# Reading a minibinder interface, residue by residue

The target is a helix-turn-helix transcriptional regulator from Kluyvera intermedia.

Target sequence: MAVLVVSDNYYYIKGLEHIAENCHCIYAPGKRIGSQARTRCEELEKDDFIIIQFSSLKGIEDFHHFCQYHCQATVIVDADIKMTSVICEVDNIFFVSSTTSVKTIDAVFKHKLSFFRKCALTEAERITMTLMLDGVAMTDISKMLGMSIKTVSFRKNKVIEKIGLINKNNFMFFGLMRFVLKAV

Starting binder sequence: PTQEELQAAVLKISRRRQFLRFLFFAGEISREEFLRRFEEYVAEFGELYDEELFRRFLRAVRRQNRKL

In silico complex, binder last:
């Protein structure tokens, strides 16, 4: 089992290099996927992992999309979020709770322990979150969908609960949802 | 237009936008081609342009498009 880590965060990379086993790290401060990252991604096998950690949603989207076409390994996003589980799979996208070690990630996937959560958004939740991400105001969503603002808010909160998100910062939550809903 | 017609149009445009975003991030189309195709599709919904709620939706989505 090999792990490839791709990040635009120098300190994240240096931290992993000091404590990670069987881990190869690529520092990618720009949006571009260099030949080194491409070659390493294509060499990974299905039992291997790639961890994507970027400071911007666009960096995450670009590399995750690249990996879907060029990588057999399991792609895991470290979006600097804390969750009640170690791993959460939302609609076939894997997220890891922040500060989780590579060894722990491997153990969770191999043993499917209670620290692994799998969930899916309902169609109602997907529609509601899509409109929020499109920048539509809550009052307009309420009118468009024919429901109260309370109901719209409840759908958002249900998604937070399904993921088990601990740090409930709206910026981080909407960043996460923008990435998840891209997969349609 | 009925509530249902407005909702259907909004969801169709949102789906089209997500598909175009996918093509853009895949490197299949440029930012300019994304914007062009999006506006071509919106033009098909001219019957809804008088609806304030539809205009507010388009304003919100176009603001997001400018951030790509």
């Amino acid at each position: 089992m090999a792990v490839l880590v791709v990040s635009d965060n120098y300190y994240y990379i240096k931290g992993l290099e000091h404590i990670a086993e069987n881990c190869h790290c690529i520092y990618a401060p720009g949006k571009r996927i260099g030949s080194q990252a491409r070659t390493r991604c294509e060499e990974l096998e299905k039992d291997d992992f790639i961890i994507i950690q970027f400071s911007s949603l666009k960096g995450i989207e670009d590399f995750h999309h690249f990996c879907q076409y060029h990588c057999q390994a399991t792609v895991i996003v470290d979006a600097d979020i804390k969750m009640t589980s170690v791993i959460c799979e939302v609609d076939n996208i894997f997220f890891v709770s922040s500060t989780t070690s590579v060894k722990t990630i491997d153990a969770v996937f191999k043993h499917k322990l209670s620290f692994f959560r799998k969930c899916a958004l309902t169609e109602a939740e997907r529609i509601t979150m899509t409109l929020m991400l499109d920048g539509v105001a809550m009052t307009d969503i309420s009118k468009m969908l024919g429901m109260s603002i309370k109901t719209v808010s409840f759908r958002k909160n249900k998604v937070i609960e399904k993921i088990g998100l601990i740090n409930k910062n709206n910026f981080m939550f909407f960043g996460l949802m923008r990435f998840v809903l891209k997969a349609v | 237009p009925t509530q249902e017609e407005l909702q259907a149009a909004v969801l169709k445009i949102s789906r089209r936008r997500q598909f175009l975003r996918f093509l853009f991030f895949a490197g299949e189309i440029s930012r300019e081609e994304f914007l062009r195709r999006f506006e071509e599709y919106v033009a098909e919904f001219g019957e809804l342009y008088d609806e304030e709620l539809f205009r507010r939706f388009l304003r919100a989505v176009r603001r997001q498009n400018r951030k790509l």

Every structure and every binding outcome here is computed, not measured, so real experiments could disagree.

## Helix 1 and the start of helix 3

Q: Round 1 takes the starting design as its template, the best design so far. It makes A26N + L53P, one change in the binder's helix 1 and one in its helix 3. What happens to predicted binding?

A: Computed binding goes down, and the template stays as it is. In the template, the binder's A26 rests against the target's H65, while L53 covers D140, K143 and M144. With both changes in place, the model no longer settles on a dependable placement, so neither new side chain has contacts to read. Proline tends to disrupt helices, which may be part of the problem, but the two changes are not tested apart.

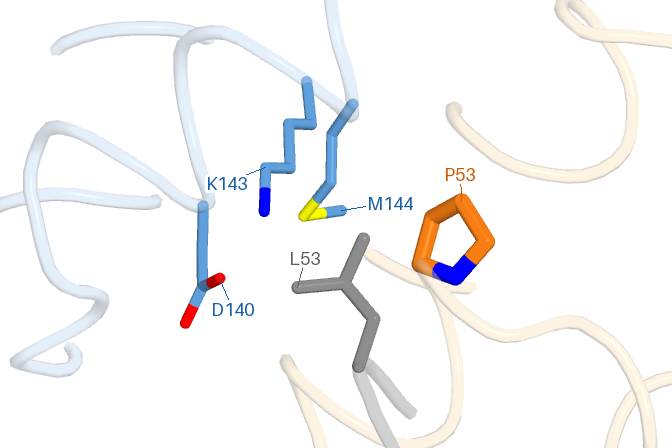
Close-up of L53P, with the old side chain in gray, the new one in orange and target residues D140, K143 and M144 in blue. Here and below, any dashes link polar atoms that lie close in one sampled model; the text follows the consensus of the predictions, so the two can differ.

Q: Round 2 makes L11A + R17K + F25H, all in helix 1. Does the template hold its place?

A: It does: the modified design is less likely to bind, by the model. The template's L11 sits against the target's I127, R17 forms a salt bridge with D134, and F25 lies over K58, E61 and K182. None of these can be traced in the new prediction, which lacks a trustworthy pose. R17K keeps the positive charge, so charge loss does not explain the result there. Alanine offers I127 much less apolar surface than leucine, which is one plausible contributor.

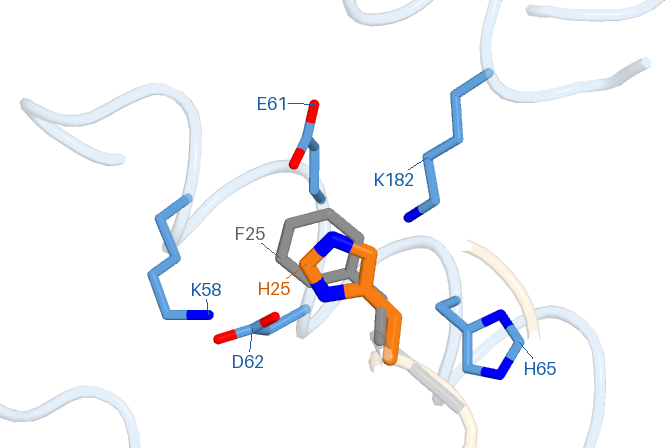
Close-up of F25H, laid onto the earlier design's pose, with target residues K58, E61, D62, H65 and K182.

## The apolar stripe of helix 1 and the loop before helix 3

Q: Round 3 makes V10L + Y49F, the first in helix 1 and the second in the loop before helix 3. How does the pair score?

A: The modelled interaction gets much stronger, and both changes carry forward into a new template. V10 touches only the target's M144, whereas L10 reaches I127 as well. Y49 has no steady partner, but F49 packs against M144. The likely reason is extra apolar surface meeting an apolar patch. The whole pose also shifts: Q3's side chain now hydrogen-bonds to the backbone of L145 instead of K143, Q18's side chain gains a hydrogen bond to the backbone of L181, and R21 moves away from the like-charged R178. The credit therefore belongs to the pair and its new pose, not to either change alone.

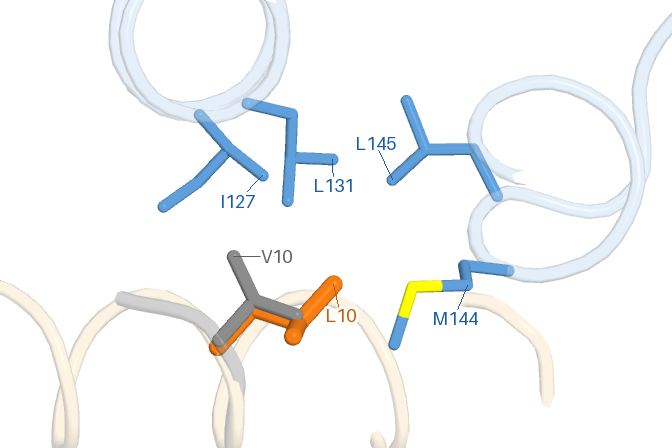
Close-up of V10L, with the old binder laid onto the new pose and target residues I127, L131, M144 and L145.

Q: Round 4 makes L11Y + Q18V in helix 1, plus R63H in helix 3. Does this move the result?

A: Hardly: the set is predicted to be tolerated, scoring about level with the template, which is kept. Y11 still packs on the target's E123 and I127, as L11 does. V18 gives up the hydrogen bond to L181's backbone, since its side chain cannot make one, and leans on K182 instead. Position 63 has no steady contact before or after. R15 also loses its salt bridge with E123. A reasonable reading is that the small losses and the retained apolar contacts roughly cancel.

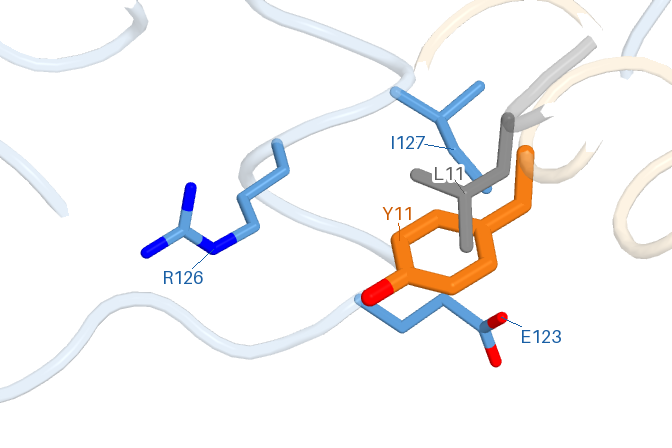
Close-up of L11Y, with target residues E123, R126 and I127.

Q: Round 5 makes L10I + Q64V, in helices 1 and 3. Isoleucine is as apolar as leucine, so is the swap harmless?

A: Not in this pairing: computed binding goes down sharply, and the template stays. The contacts at the changed positions do not explain it. I10 keeps the target's I127 and M144 and even adds L131, while V64 still packs on D134. The visible losses lie elsewhere. Q3 drops its hydrogen bond to L145's backbone, R21 drops the one to A183's backbone, and L68 leaves V184. Those losses may account for part of the fall.

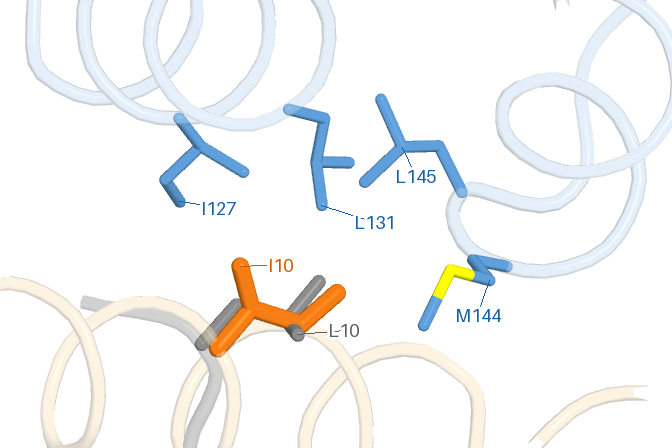
Close-up of L10I, with target residues I127, L131, M144 and L145.

## Helix 3, its tail, and the charged side of helix 1

Q: Round 6 makes Q18V in helix 1 with V61R + N65W in helix 3. What does the model say?

A: The combination is predicted to be strongly damaging, so the template is unchanged. Before the changes, Q18 hydrogen-bonds to the backbone of the target's L181, V61 packs on D134, and N65 only grazes V184. Afterwards no reliable pose emerges. Q18V also appears in round 4, where the design holds level, so V61R, N65W or the combination is the likelier source of trouble. Arginine's charge is opposite to D134's, so simple charge matching does not explain the result.

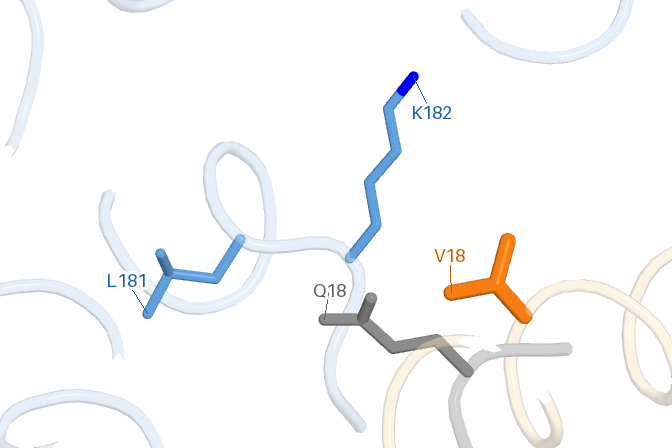
Close-up of Q18V, with target residues L181 and K182.

Q: Round 7 makes L53S at the start of helix 3 and L68D at the binder's C-terminal end. Better or worse?

A: The modelled interaction gets far weaker, and neither change is kept. L53 covers the target's D140, K143 and M144, and L68 packs on V184. With serine and aspartate there, the model cannot place the binder with confidence. Both changes swap an apolar side chain for a polar or charged one, which probably costs apolar contact, though the share of each is unknown.

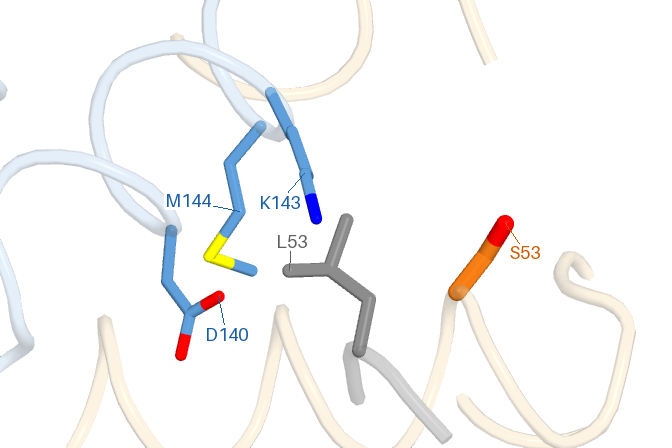
Close-up of L53S, laid onto the earlier design's pose, with target residues D140, K143 and M144.

Q: Round 8 makes R21M in helix 1 with L53D + R63A in helix 3. How does it fare?

A: It is much less likely to bind, by the model, and the template remains. R21 is a busy residue: it forms a salt bridge with the target's E61, hydrogen-bonds to A183's backbone and packs on K182 and V184. L53 makes its usual contacts with D140, K143 and M144, while R63 touches nothing steadily. The changed design has no dependable pose. Methionine carries no charge to pair with E61, a plausible cost, but L53D changes in the same round.

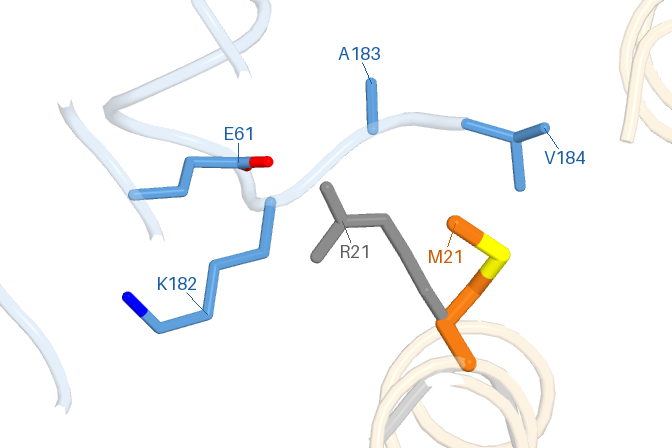
Close-up of R21M, laid onto the earlier design's pose, with target residues E61, K182, A183 and V184.

Q: Round 9 makes R15V + Q18D in helix 1 and L53K in helix 3. What is the verdict?

A: Computed binding drops a long way, and the template stands. R15's salt bridge with the target's E123, Q18's hydrogen bond to L181's backbone and L53's packing on D140, K143 and M144 all lack a confident counterpart in the new model. Valine cannot replace R15's charge beside E123, which may contribute. The round cannot separate that from the other two changes.

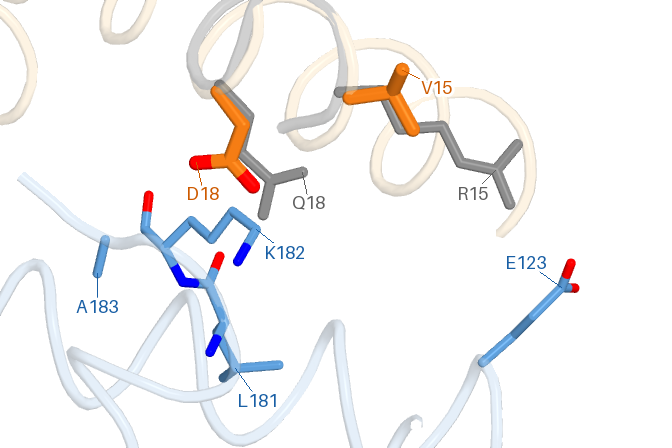
Close-up of Q18D and R15V, laid onto the earlier design's pose, with target residues E123, L181, K182 and A183.

## Around I127, M144 and L145

Q: Round 10 makes L10V + L11I in helix 1 and E44Q in helix 2. Can the apolar stripe absorb these small trims?

A: Together they are predicted to be highly damaging, and the template is retained. V10 keeps the target's M144 but loses I127, and I11 gives up E123 and I127 for a faint touch on L145. Position 44 has no steady contact either way. The pose shifts, bringing a hydrogen bond from Q7's side chain to K143's backbone and packing by S14 on I127 and R15 on E123. It also costs Q3's bond to L145's backbone, Q18's to L181's backbone and R21's salt bridge with E61. Valine's shorter side chain may be why position 10 no longer reaches I127.

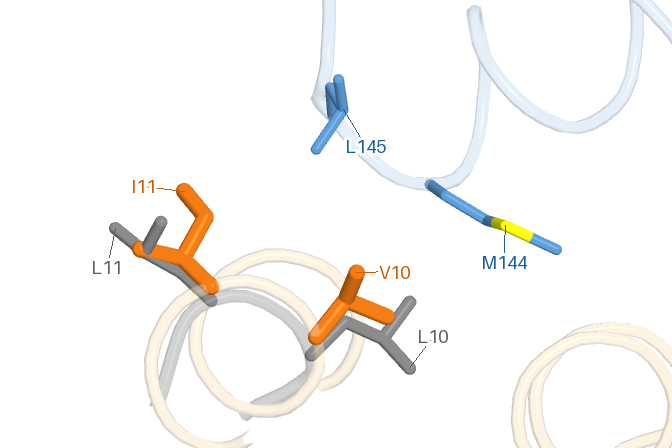
Close-up of L10V and L11I, with the old binder laid onto the new pose and target residues M144 and L145.

Q: Round 11 makes Q7D in helix 1 and F57L in helix 3. What follows?

A: The design becomes far less likely to bind, by the model, so nothing carries forward. Q7 packs on the target's L145, and F57 on L131 and M144. Neither contact can be followed, because the prediction is no longer confident. Aspartate puts a negative charge beside apolar L145, which may be unfavorable, but F57L could matter as much.

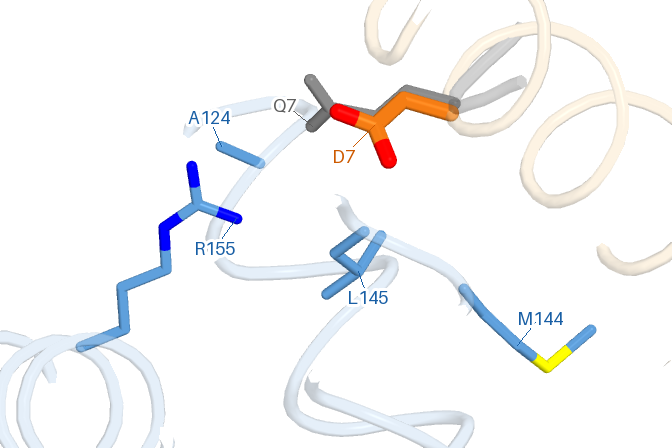
Close-up of Q7D, laid onto the earlier design's pose, with target residues A124, M144, L145 and R155.

Q: Round 12 makes L11I + S14A in helix 1 and F57Y in helix 3. Where does this land?

A: The trio is predicted to be advantageous, by a clear margin, and all three changes enter the new template. I11 keeps the target's I127 but lets go of E123. A14 lightly touches I127 and T130, where S14 touches only T130. Y57 still packs on L131 and M144, perhaps because tyrosine keeps the aromatic ring. Nearby, Q3's side chain gains a hydrogen bond to M144's backbone and packs on L145. No single change can claim the gain.

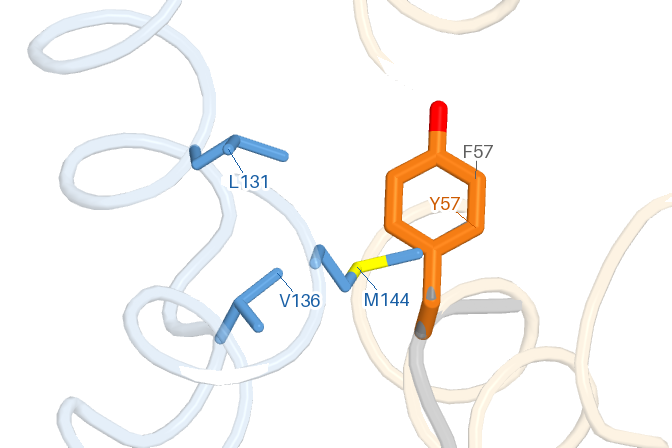
Close-up of F57Y, with target residues L131, V136 and M144.

## R21, F34, F49 and L53

Q: Round 13 makes R21I in helix 1, F49H in the loop and L53F in helix 3. Does the template survive?

A: Yes, since the modelled interaction gets much weaker. R21 pairs with the target's E61, hydrogen-bonds to the backbones of K182 and A183, and packs on K182 and V184. F49 sits on M144, and L53 on D140, K143 and M144. All of this goes unresolved in the changed design. Isoleucine cannot form R21's salt bridge, a likely cost. L53F keeps an apolar side chain, so lost polarity cannot be blamed there.

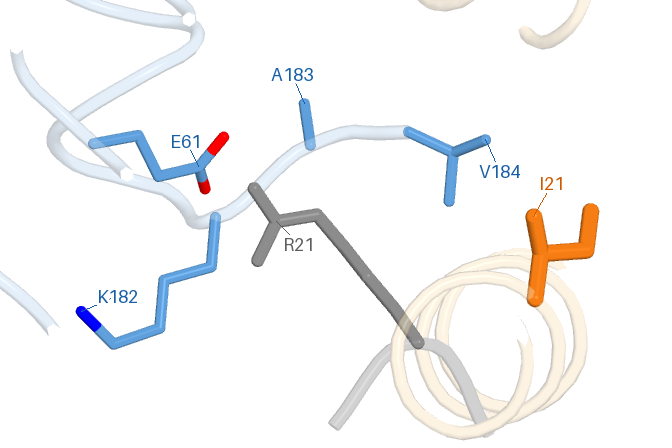
Close-up of R21I, laid onto the earlier design's pose, with target residues E61, K182, A183 and V184.

Q: Round 14 makes R15S in helix 1, F34Y in helix 2 and L53P in helix 3. What does the model predict?

A: A steep fall in computed binding, leaving the template in place. The contacts at stake are R15's salt bridge with the target's E123, F34's packing on V184 and L53's packing on D140, K143 and M144. The new prediction offers no firm pose to compare. Serine has no charge to offer E123, one possible factor among three changes.

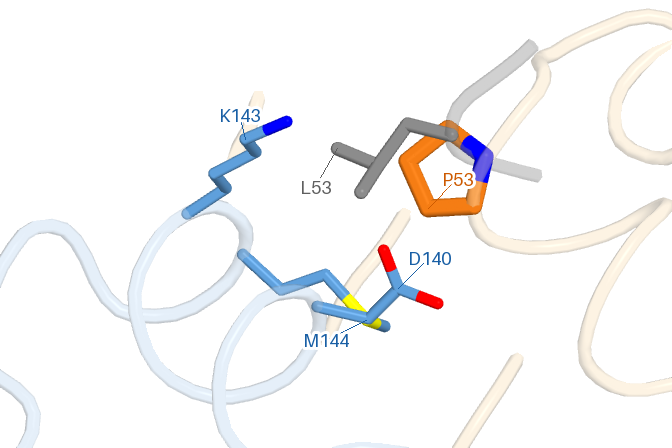
Close-up of L53P, with target residues D140, K143 and M144.

Q: Round 15 makes F34Y in helix 2, F49K in the loop and L53M in helix 3. Is this set any easier to accept?

A: No, it is predicted to be severely damaging, and the template is kept. F34 packs on the target's V184, F49 on M144, and L53 on D140, K143 and M144; the changed design gives no confident view of any of them. Lysine places a charge where F49 meets apolar M144, a plausible penalty. Methionine is also apolar, so polarity does not explain any cost at L53.

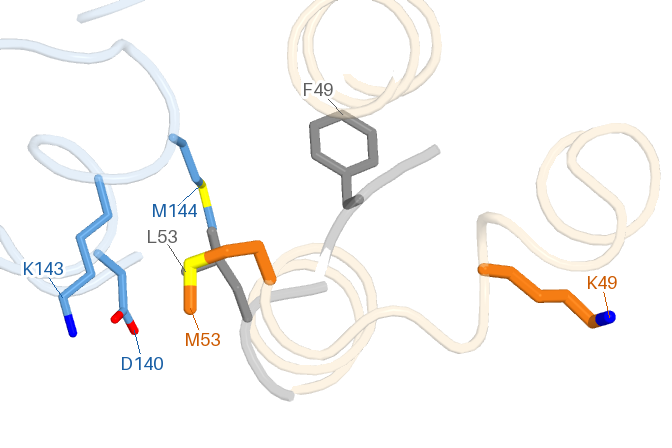
Close-up of L53M and F49K, with target residues D140, K143 and M144.

## The whole interface

The best design overall is the template from round 12. It carries V10L + Y49F + L11I + S14A + F57Y relative to the start, and its computed binding is far better.

Final binder sequence: PTQEELQAALIKIARRRQFLRFLFFAGEISREEFLRRFEEYVAEFGELFDEELFRRYLRAVRRQNRKL

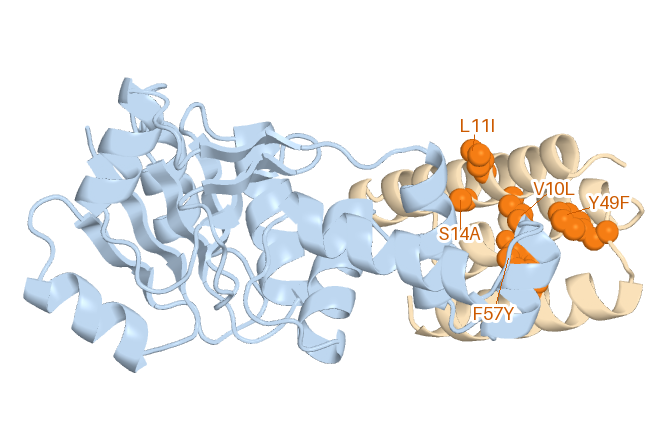
The whole final complex, with the target in pale blue, the binder in pale orange and the side chains that differ from the start as orange spheres.

## What this target wants from a binder

The predictions favor an apolar core around the target's I127, L131 and M144. Binder positions 10, 11, 49, 53 and 57 supply it. Leucine is the best-supported choice at 10, since both V and I there sit in losing sets. Position 11 is more flexible: I and Y can both be accommodated, while A appears only in a losing set. At 57, an aromatic ring looks sensible, with Y in the best design. At 49, F is favored over H or K.

L53 deserves the most caution. P, S, D, K, F and M all appear there in losing rounds, but never alone, so leucine is the safe choice rather than a proven requirement.

Around this core, the target presents acids that suit positive side chains: E123 faces R15, D134 faces R17, E61 faces R21 and D140 faces R56. The predictions favor keeping these arginines. Uncharged replacements at 15 and 21 always arrive in losing company, as does lysine at 17.

Polar side chains also help where they reach the target's backbone, as Q3 does at M144 and L145. Q18 does the same at L181, though V18 is tolerated in one set. F34 and L68 add apolar contact at V184.

What to avoid, on this evidence, is charge or lost apolar surface in the core, and loss of positive charge opposite the acids. Most changes were tested in groups, so these are leanings to test one at a time.